# Designing a minibinder against a cyanobacterial DUF2283 protein

The target is a DUF2283 domain-containing protein from Cyanophyceae.

Target sequence: MLIRYDGQSKAAYIRLLDSEVIESEEVAPGVVYDFNIEDRVRGIEFYRLDSLSKEVFSSLELPIHPQEKEILDQCLFSDFNKRSSVFTVRVDKTSKGDFVPHTSEDTTPSQLPSKLEMS

Starting minibinder: QEERPTEEERLESAARAVERLARTGRLEHALGIVRSVAAEDERRGERLRSILRRRGELAAEIARRYEEERRRQ

Modelled complex:
Amino acid sequence: MLIRYDGQSKAAYIRLLDSEVIESEEVAPGVVYDFNIEDRVRGIEFYRLDSLSKEVFSSLELPIHPQEKEILDQCLFSDFNKRSSVFTVRVDKTSKGDFVPHTSEDTTPSQLPSKLEMS
Amino acid sequence: QEERPTEEERLESAARAVERLARTGRLEHALGIVRSVAAEDERRGERLRSILRRRGELAAEIARRYEEERRRQ
Repeated sequence: MLIRYDGQSKAAYIRLLDSEVIESEEVAPGVVYDFNIEDRVRGIEFYRLDSLSKEVFSSLELPIHPQEKEILDQCLFSDFNKRSSVFTVRVDKTSKGDFVPHTSEDTTPSQLPSKLEMS
Repeated sequence: QEERPTEEERLESAARAVERLARTGRLEHALGIVRSVAAEDERRGERLRSILRRRGELAAEIARRYEEERRRQ
């Protein structure tokens, strides 16, 4: 799982698969699912995080491990929401099955999230 | 570039996502969208389920499953 957060635009992109985006559908206000040719969710856009309630986020059944969802929750609602920087978080799975986030902060001017960045 | 999507257009977009997930056997993810919309606004949740009932048997099944689980709580 690769998370890109843009603090200036209050947007994030979650890349789940490497496949091409074929179609996008807004499934909740400010939440967009990107589908590949096999109709699998390859990525998720959050384009107005300042309006996304934690209750709505908690009710989303994302195609990710519960530990990955916990990391995402922490990123979106605790670690990043006060900042204007761009963050990239790579979430790796260890051989023991634990999920470990690796955060990089970009303090240069923010870049808009791009669903094509990780094709 | 043009007009913003209407509420109805956003609900149709959500309904298409529900149907895509249901067609590929991801019924819990499809139900998750229905739950999310209803949790934010019950009236919008009811409108989404109405749209699902009109789209076809598979989409209608998702709406019916949500209504069943709602009754069991």

All structures and effects described here come from computation, and none is measured by experiment.

## The strand at E25 and the loop at E61

The first trial, S13L, is predicted to impair binding greatly compared with the reference, meaning the best design so far, which here is the starting one. S13, on the binder's first helix, hydrogen bonds to the target's E25 and to the backbone of E26. Leucine can make neither bond, and the variant cannot be placed on the target with confidence.

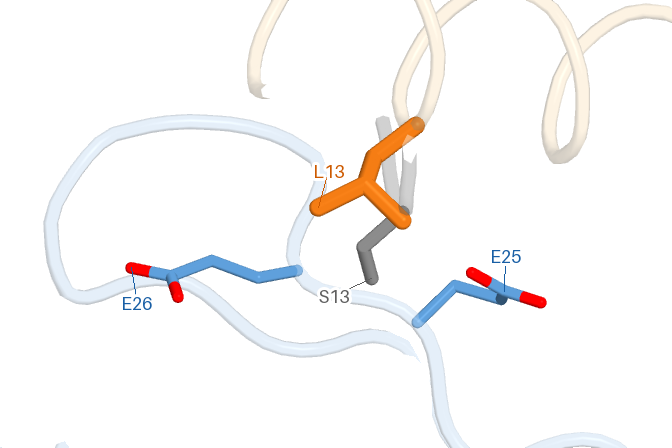
S13L beside the target's E25 and E26, with the old side chain gray, the new one orange and target residues blue. Dashes in these pictures mark polar contacts in a single prediction; the text counts only contacts that most of the models share.

S13T is also predicted to impair binding severely, again with no reliable model of the complex. Threonine keeps the hydroxyl that leucine lacks, so a hydroxyl alone is evidently not enough. Both replacements are larger than serine, which suggests that there is little room where the helix meets this strand.

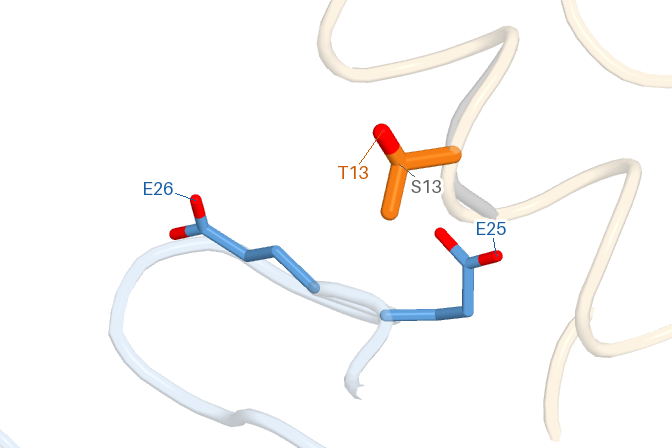
S13T, overlaid on the reference pose, with the target's E25 and E26.

On the binder's second helix, S36N is predicted to improve binding by a wide margin. The serine lies against the target's L60 and hydrogen bonds to the backbone of S59. Asparagine keeps the L60 contact, adds one with E61 and bonds to the E61 backbone instead. Its longer, neutral amide probably suits the exposed main chain of this loop better. S36N becomes part of the reference.

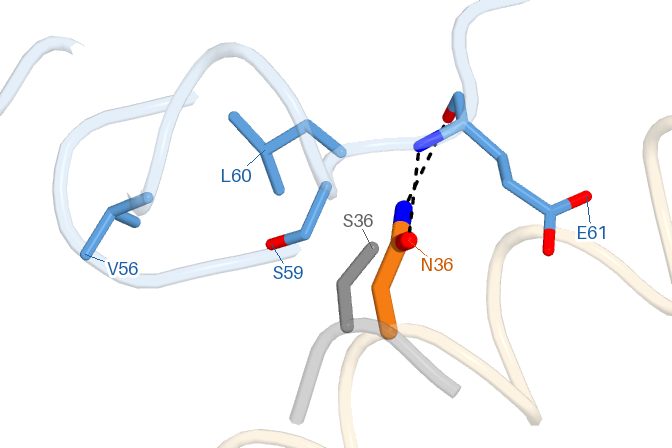
S36N with the target's V56, S59, L60 and E61.

Back on the first helix, A14K is predicted to impair binding sharply. In the reference, the alanine only grazes the target's E26 and V27. A lysine near a glutamate might look attractive, but the model no longer settles on a binding mode. Alanine's light contact may mean that it just fits, leaving no space for a long charged chain.

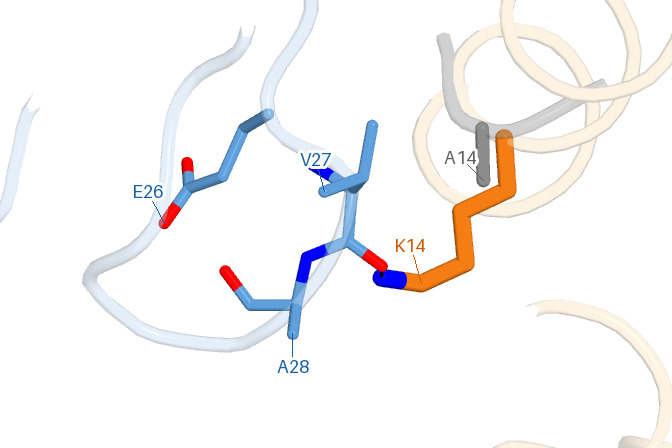
A14K with the target's E26, V27 and A28.

N36D is predicted to impair binding heavily, and leaves the binder's position uncertain. Aspartate has nearly the shape of the asparagine that nestles against the target's L60 and E61, but it cannot donate a hydrogen bond to the backbone, and it brings negative charge up to E61. Either could explain the loss. Serine and asparagine are both neutral donors.

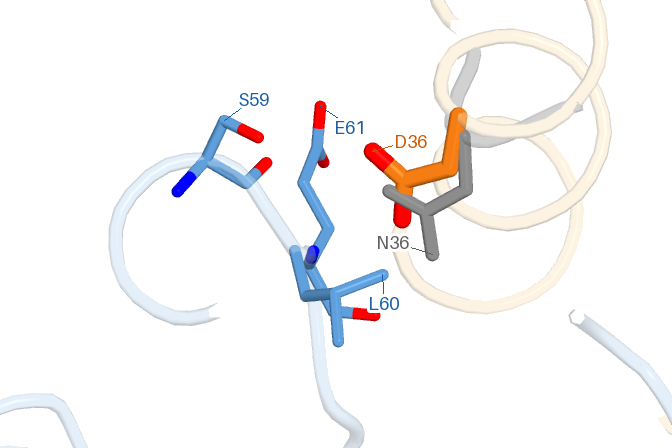
N36D, overlaid on the reference pose, with the target's S59, L60 and E61.

## The first helix against F35 and D39

For R20Y, the prediction is that binding is badly impaired. The binder's R20 does two jobs: it lies along the target's E23, F35 and D39, and it forms a salt bridge with D39. Tyrosine could in principle meet F35, but it puts a rigid, uncharged ring into acidic surroundings. No dependable complex emerges.

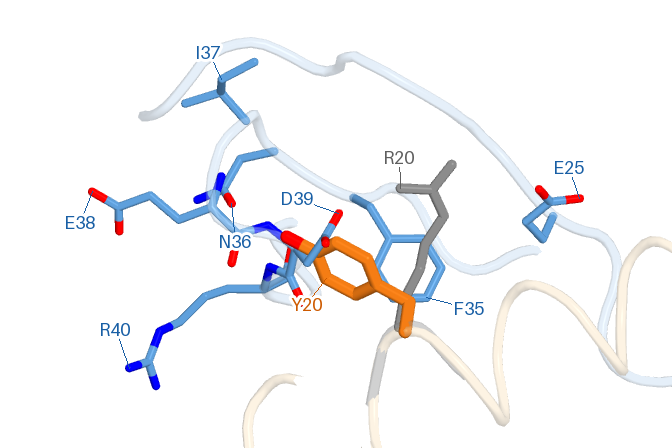
R20Y, overlaid on the reference pose, with target residues including E25, F35 and D39.

One helical turn earlier, A17Y is likewise predicted to impair binding greatly. The alanine's methyl group rests on the target's E25 and F35, while the tyrosine variant has no convincing placement. The helix probably runs so close to the strands here that a ring would push the two apart.

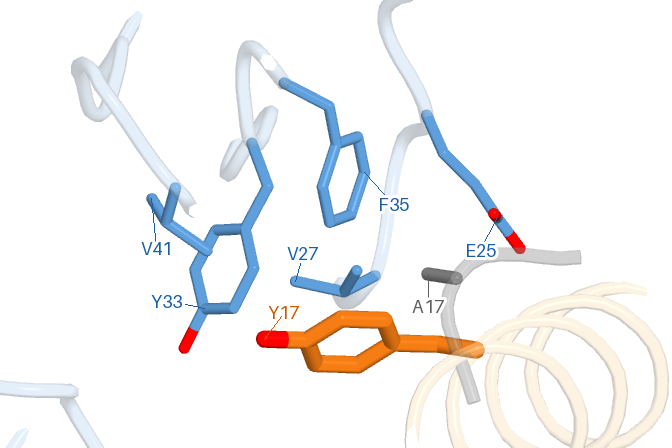
A17Y with the target's E25, V27, Y33, F35 and V41.

T24H is predicted to leave binding essentially unchanged. The threonine, at the end of the binder's first helix, touches the target's D39. Histidine keeps that contact and adds a hydrogen bond to D39, yet brings no net gain, perhaps because the bond merely replaces one made to water. The reference keeps T24.

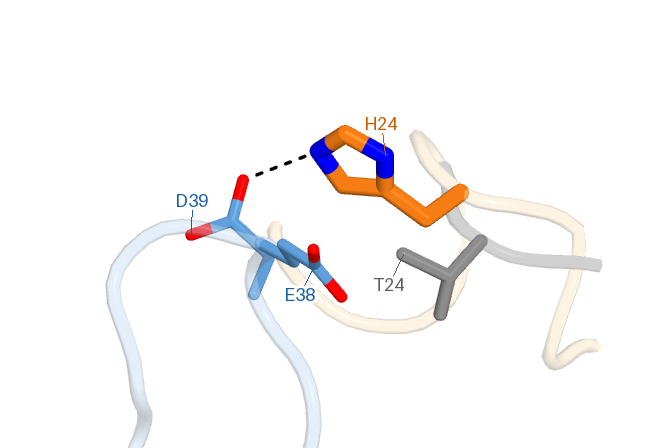
T24H with the target's E38 and D39.

A17L is predicted to impair binding severely. Leucine is smaller than tyrosine and would normally be a good partner for the target's F35, but the alanine's fit against E25 and F35 again gives way to an uncertain arrangement. Size seems to matter more here than extra hydrophobic surface.

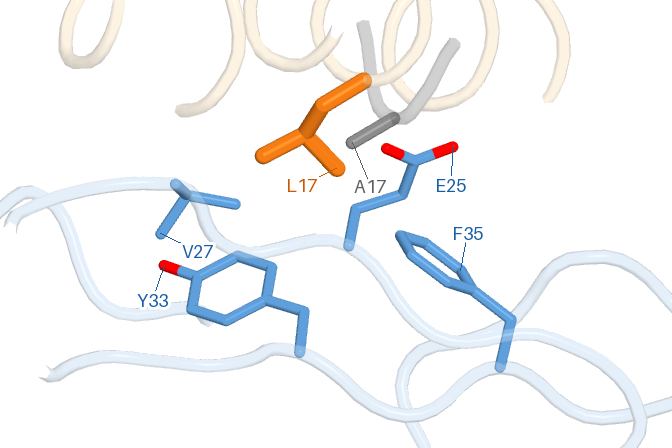
A17L with the target's E25, V27, Y33 and F35.

## The second helix along V56, E61 and P63

The charge reversal E40R is predicted to improve binding. The binder's glutamate touches the target's P29, whereas the arginine lies against V56 instead. No salt bridge appears, so the contacts explain the gain only in part. The arginine's aliphatic stem may suit the valine, and a positive charge may be more welcome near this largely acidic surface. E40R joins S36N in the reference.

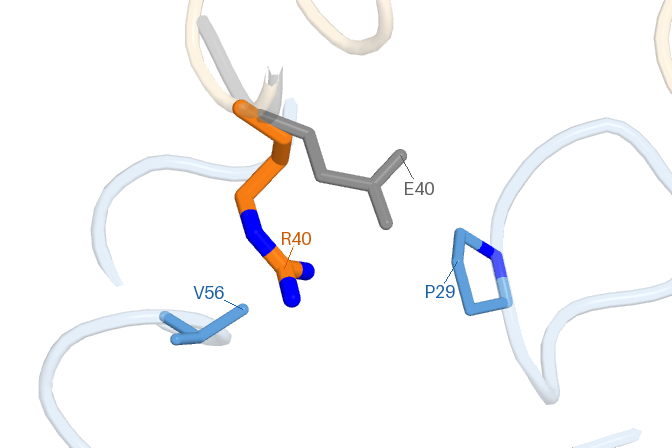
E40R with the target's P29 and V56.

R35S is predicted to impair binding substantially. The binder's R35 runs alongside the target's E61 and forms a salt bridge with it, while serine hardly reaches that residue. The binder's R20 picks up a salt bridge with the target's E25 in this variant, but that does not make up the difference. The E61 site appears to need arginine's length, its charge, or both.

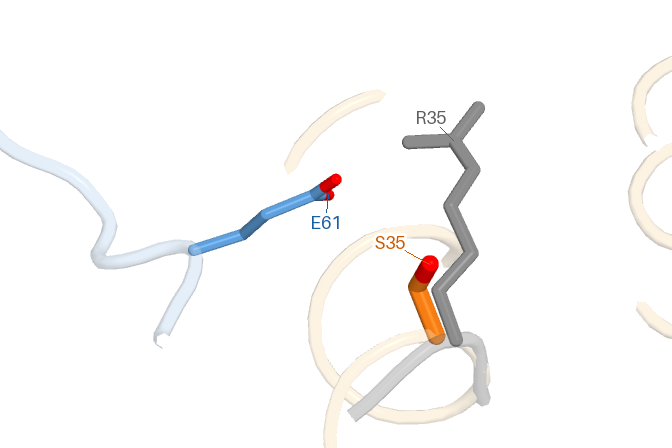
R35S with the target's E61.

With H29F, predicted binding stays about the same. The binder's histidine sits against the target's P63, and phenylalanine does likewise. Flat rings commonly stack on proline, so the ring face probably matters more here than histidine's polar nitrogens. The reference retains H29.

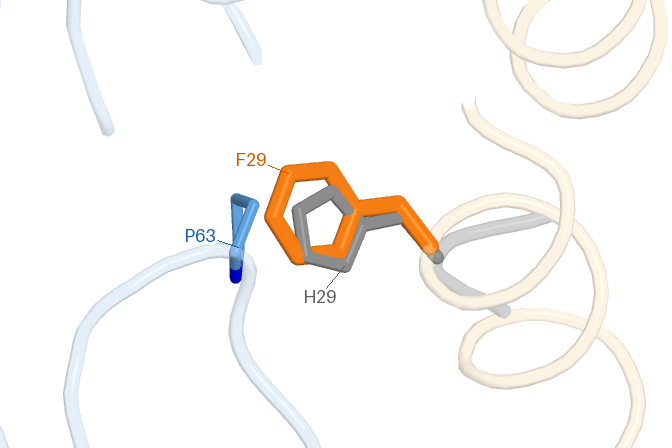
H29F with the target's P63.

G32R is predicted to impair binding drastically. The binder's glycine only brushes the target's E61, and although arginine offers a complementary charge, the complex can no longer be modelled reliably. Having no side chain may be what lets the second helix approach this loop, and E61 already has a partner in the binder's R35.

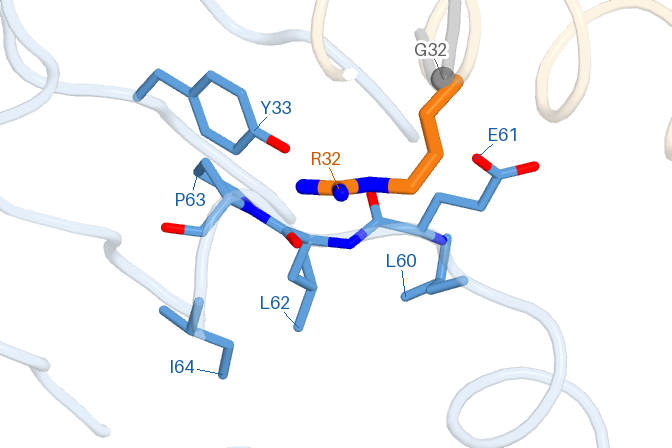
G32R, overlaid on the reference pose, with target residues including Y33, L60, E61 and P63.

## The D39 loop and the surface from the strands to E61

T24S is predicted to improve binding. Serine keeps the threonine's contact with the target's D39 and adds a hydrogen bond to that residue's backbone. Without the methyl group, the hydroxyl may be freer to turn toward the main chain. Since histidine's bond to D39 brings no gain, the geometry of the bond probably counts for more than its mere presence. The reference now carries T24S, S36N and E40R.

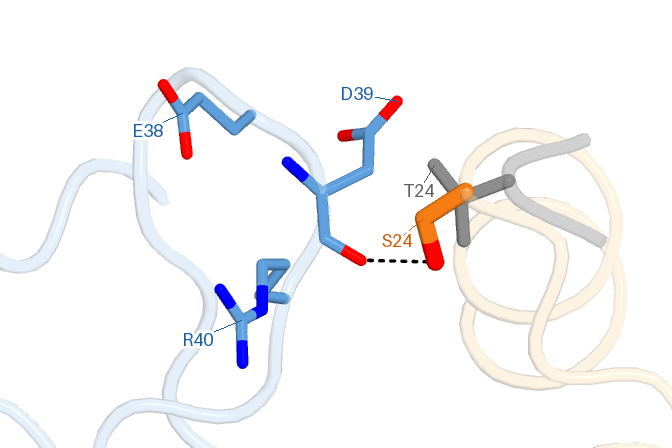
T24S with the target's E38, D39 and R40.

I33R is predicted to impair binding greatly. The isoleucine, on the binder's second helix, covers the target's V27 and Y33, a hydrophobic patch well matched to its branched hydrocarbon. Arginine would put a charge where it is likely to be poorly solvated, and the variant finds no well-defined position.

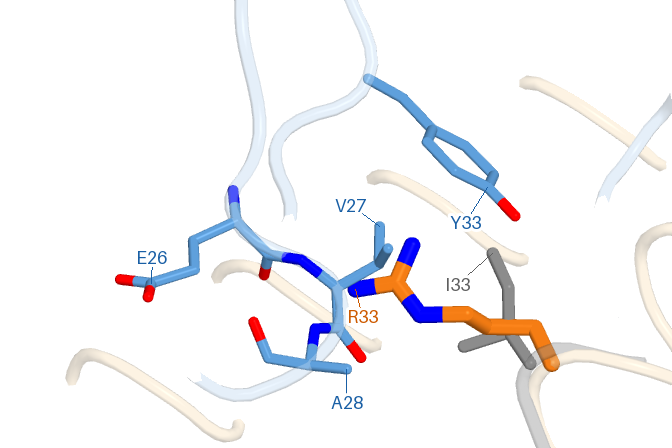
I33R, overlaid on the reference pose, with the target's E26, V27, A28 and Y33.

R20L, too, is predicted to impair binding severely, and yields no trustworthy complex. Leucine might imitate the arginine's stem against the target's F35, but it is shorter and cannot form the salt bridge to D39. Together with the tyrosine result, this suggests that nonpolar contact is insufficient without the flexible reach and positive tip.

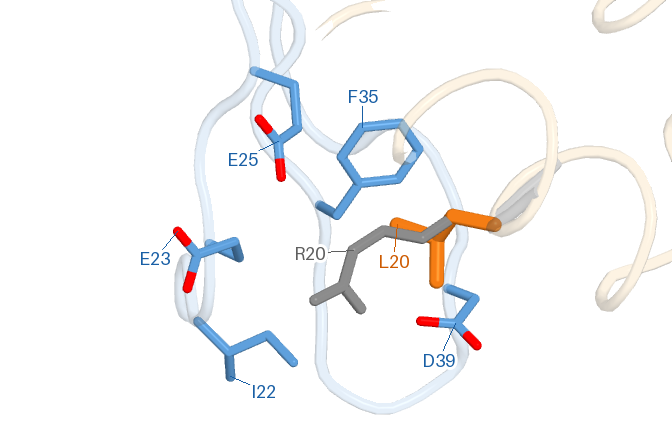
R20L, overlaid on the reference pose, with the target's I22, E23, E25, F35 and D39.

A large impairment of binding is predicted for G32N. Asparagine is neutral and much shorter than arginine, yet putting it in place of the glycine that skims the target's E61 also leaves the docking in doubt. The simplest reading of both trials is that the binder has little room for a side chain here.

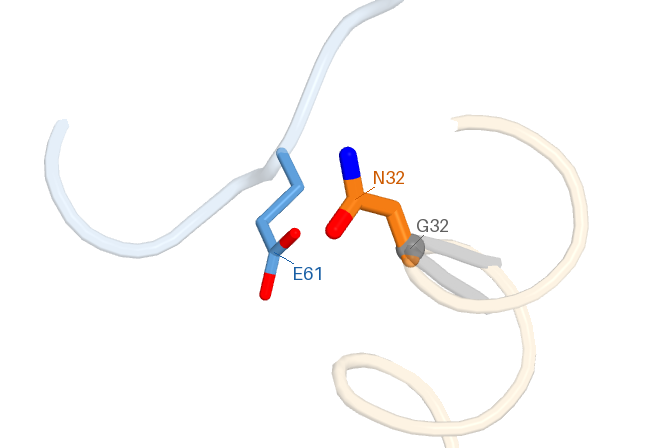
G32N, overlaid on the reference pose, with the target's E61.

S24R is predicted to impair binding strongly. The binder's new arginine still touches the target's D39, but the serine's hydrogen bond to the D39 backbone is exchanged for one to the E38 backbone, and no salt bridge forms. Elsewhere, the binder's A14 comes into fuller contact with the target's V27. These changes do not account well for so large a loss. Charge crowding is one possibility, since the binder's R20, R23 and R26 and the target's R40 are all nearby.

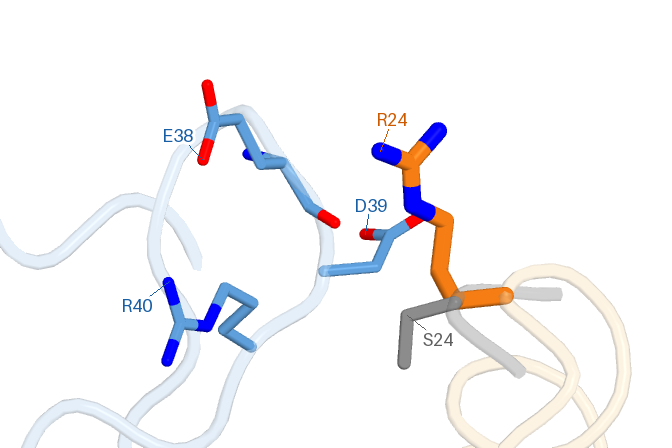
S24R with the target's E38, D39 and R40.

A17K is predicted to impair binding markedly. Lysine could in principle pair with the target's E25, but the alanine's snug seat on E25 and F35 is replaced by an unresolved binding mode. Aromatic, aliphatic and charged replacements all fare alike, which points to bulk as the common problem.

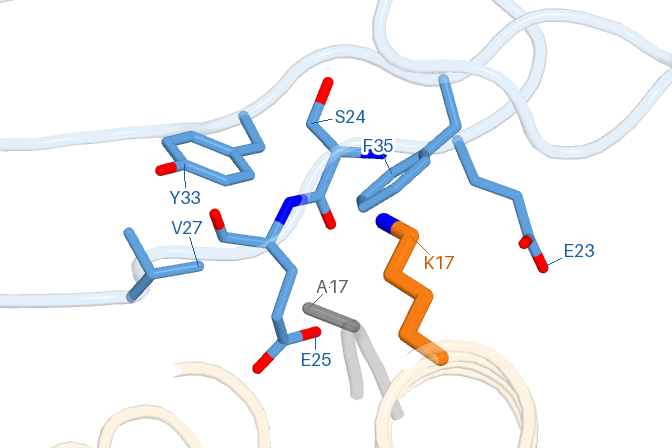
A17K with target residues including E25, V27, Y33 and F35.

## What this target wants from a binder

The best design carries T24S, S36N and E40R. It is predicted to bind far better than the starting design, and its interface is modelled with confidence.

Final sequence: QEERPTEEERLESAARAVERLARSGRLEHALGIVRNVAARDERRGERLRSILRRRGELAAEIARRYEEERRRQ

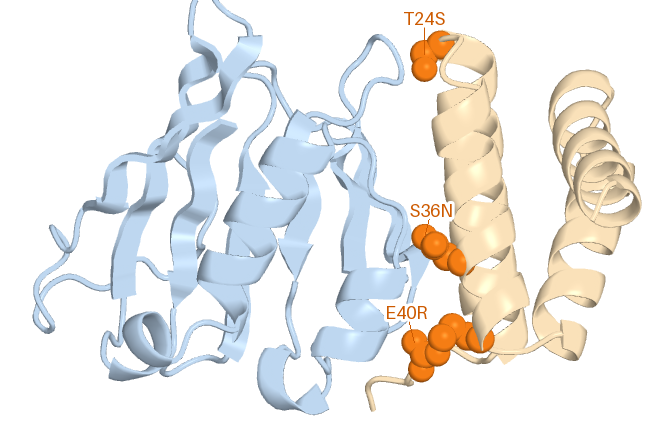
The final complex, with the target pale blue, the binder pale orange and the side chains that differ from the start as orange spheres.

The predictions favor a close approach by both helices, with small residues at the tight spots: the binder's S13, A14 and A17 against the target's E25 to V27 and F35, and G32 beside E61. Every enlargement tried at these positions is strongly disfavored, even serine to threonine, and even when it offers a complementary charge.

The target's hydrophobic V27, Y33 and F35 are covered by the binder's I33 and L21. Position 33 appears to need a nonpolar side chain, while L21 is untested. Against the target's P63, either histidine or phenylalanine serves at binder position 29.

Around this patch, the models favor arginines that reach the target's acidic residues, notably the binder's R20 to D39 and R35 to E61. The binder's R16 and R23, also untested, bridge to the target's E25 and D39. Arginine is preferred to glutamate at binder position 40, though no salt bridge explains it.

The target's loops favor compact, neutral side chains that hydrogen bond to their backbone: the binder's S24 at D39 and N36 at E61. The largest predicted gain comes from that asparagine. On these predictions, the things to avoid are bulk at the tight spots, loss of the salt bridges at binder positions 20 and 35, aspartate at 36, and arginine at 24 or 33.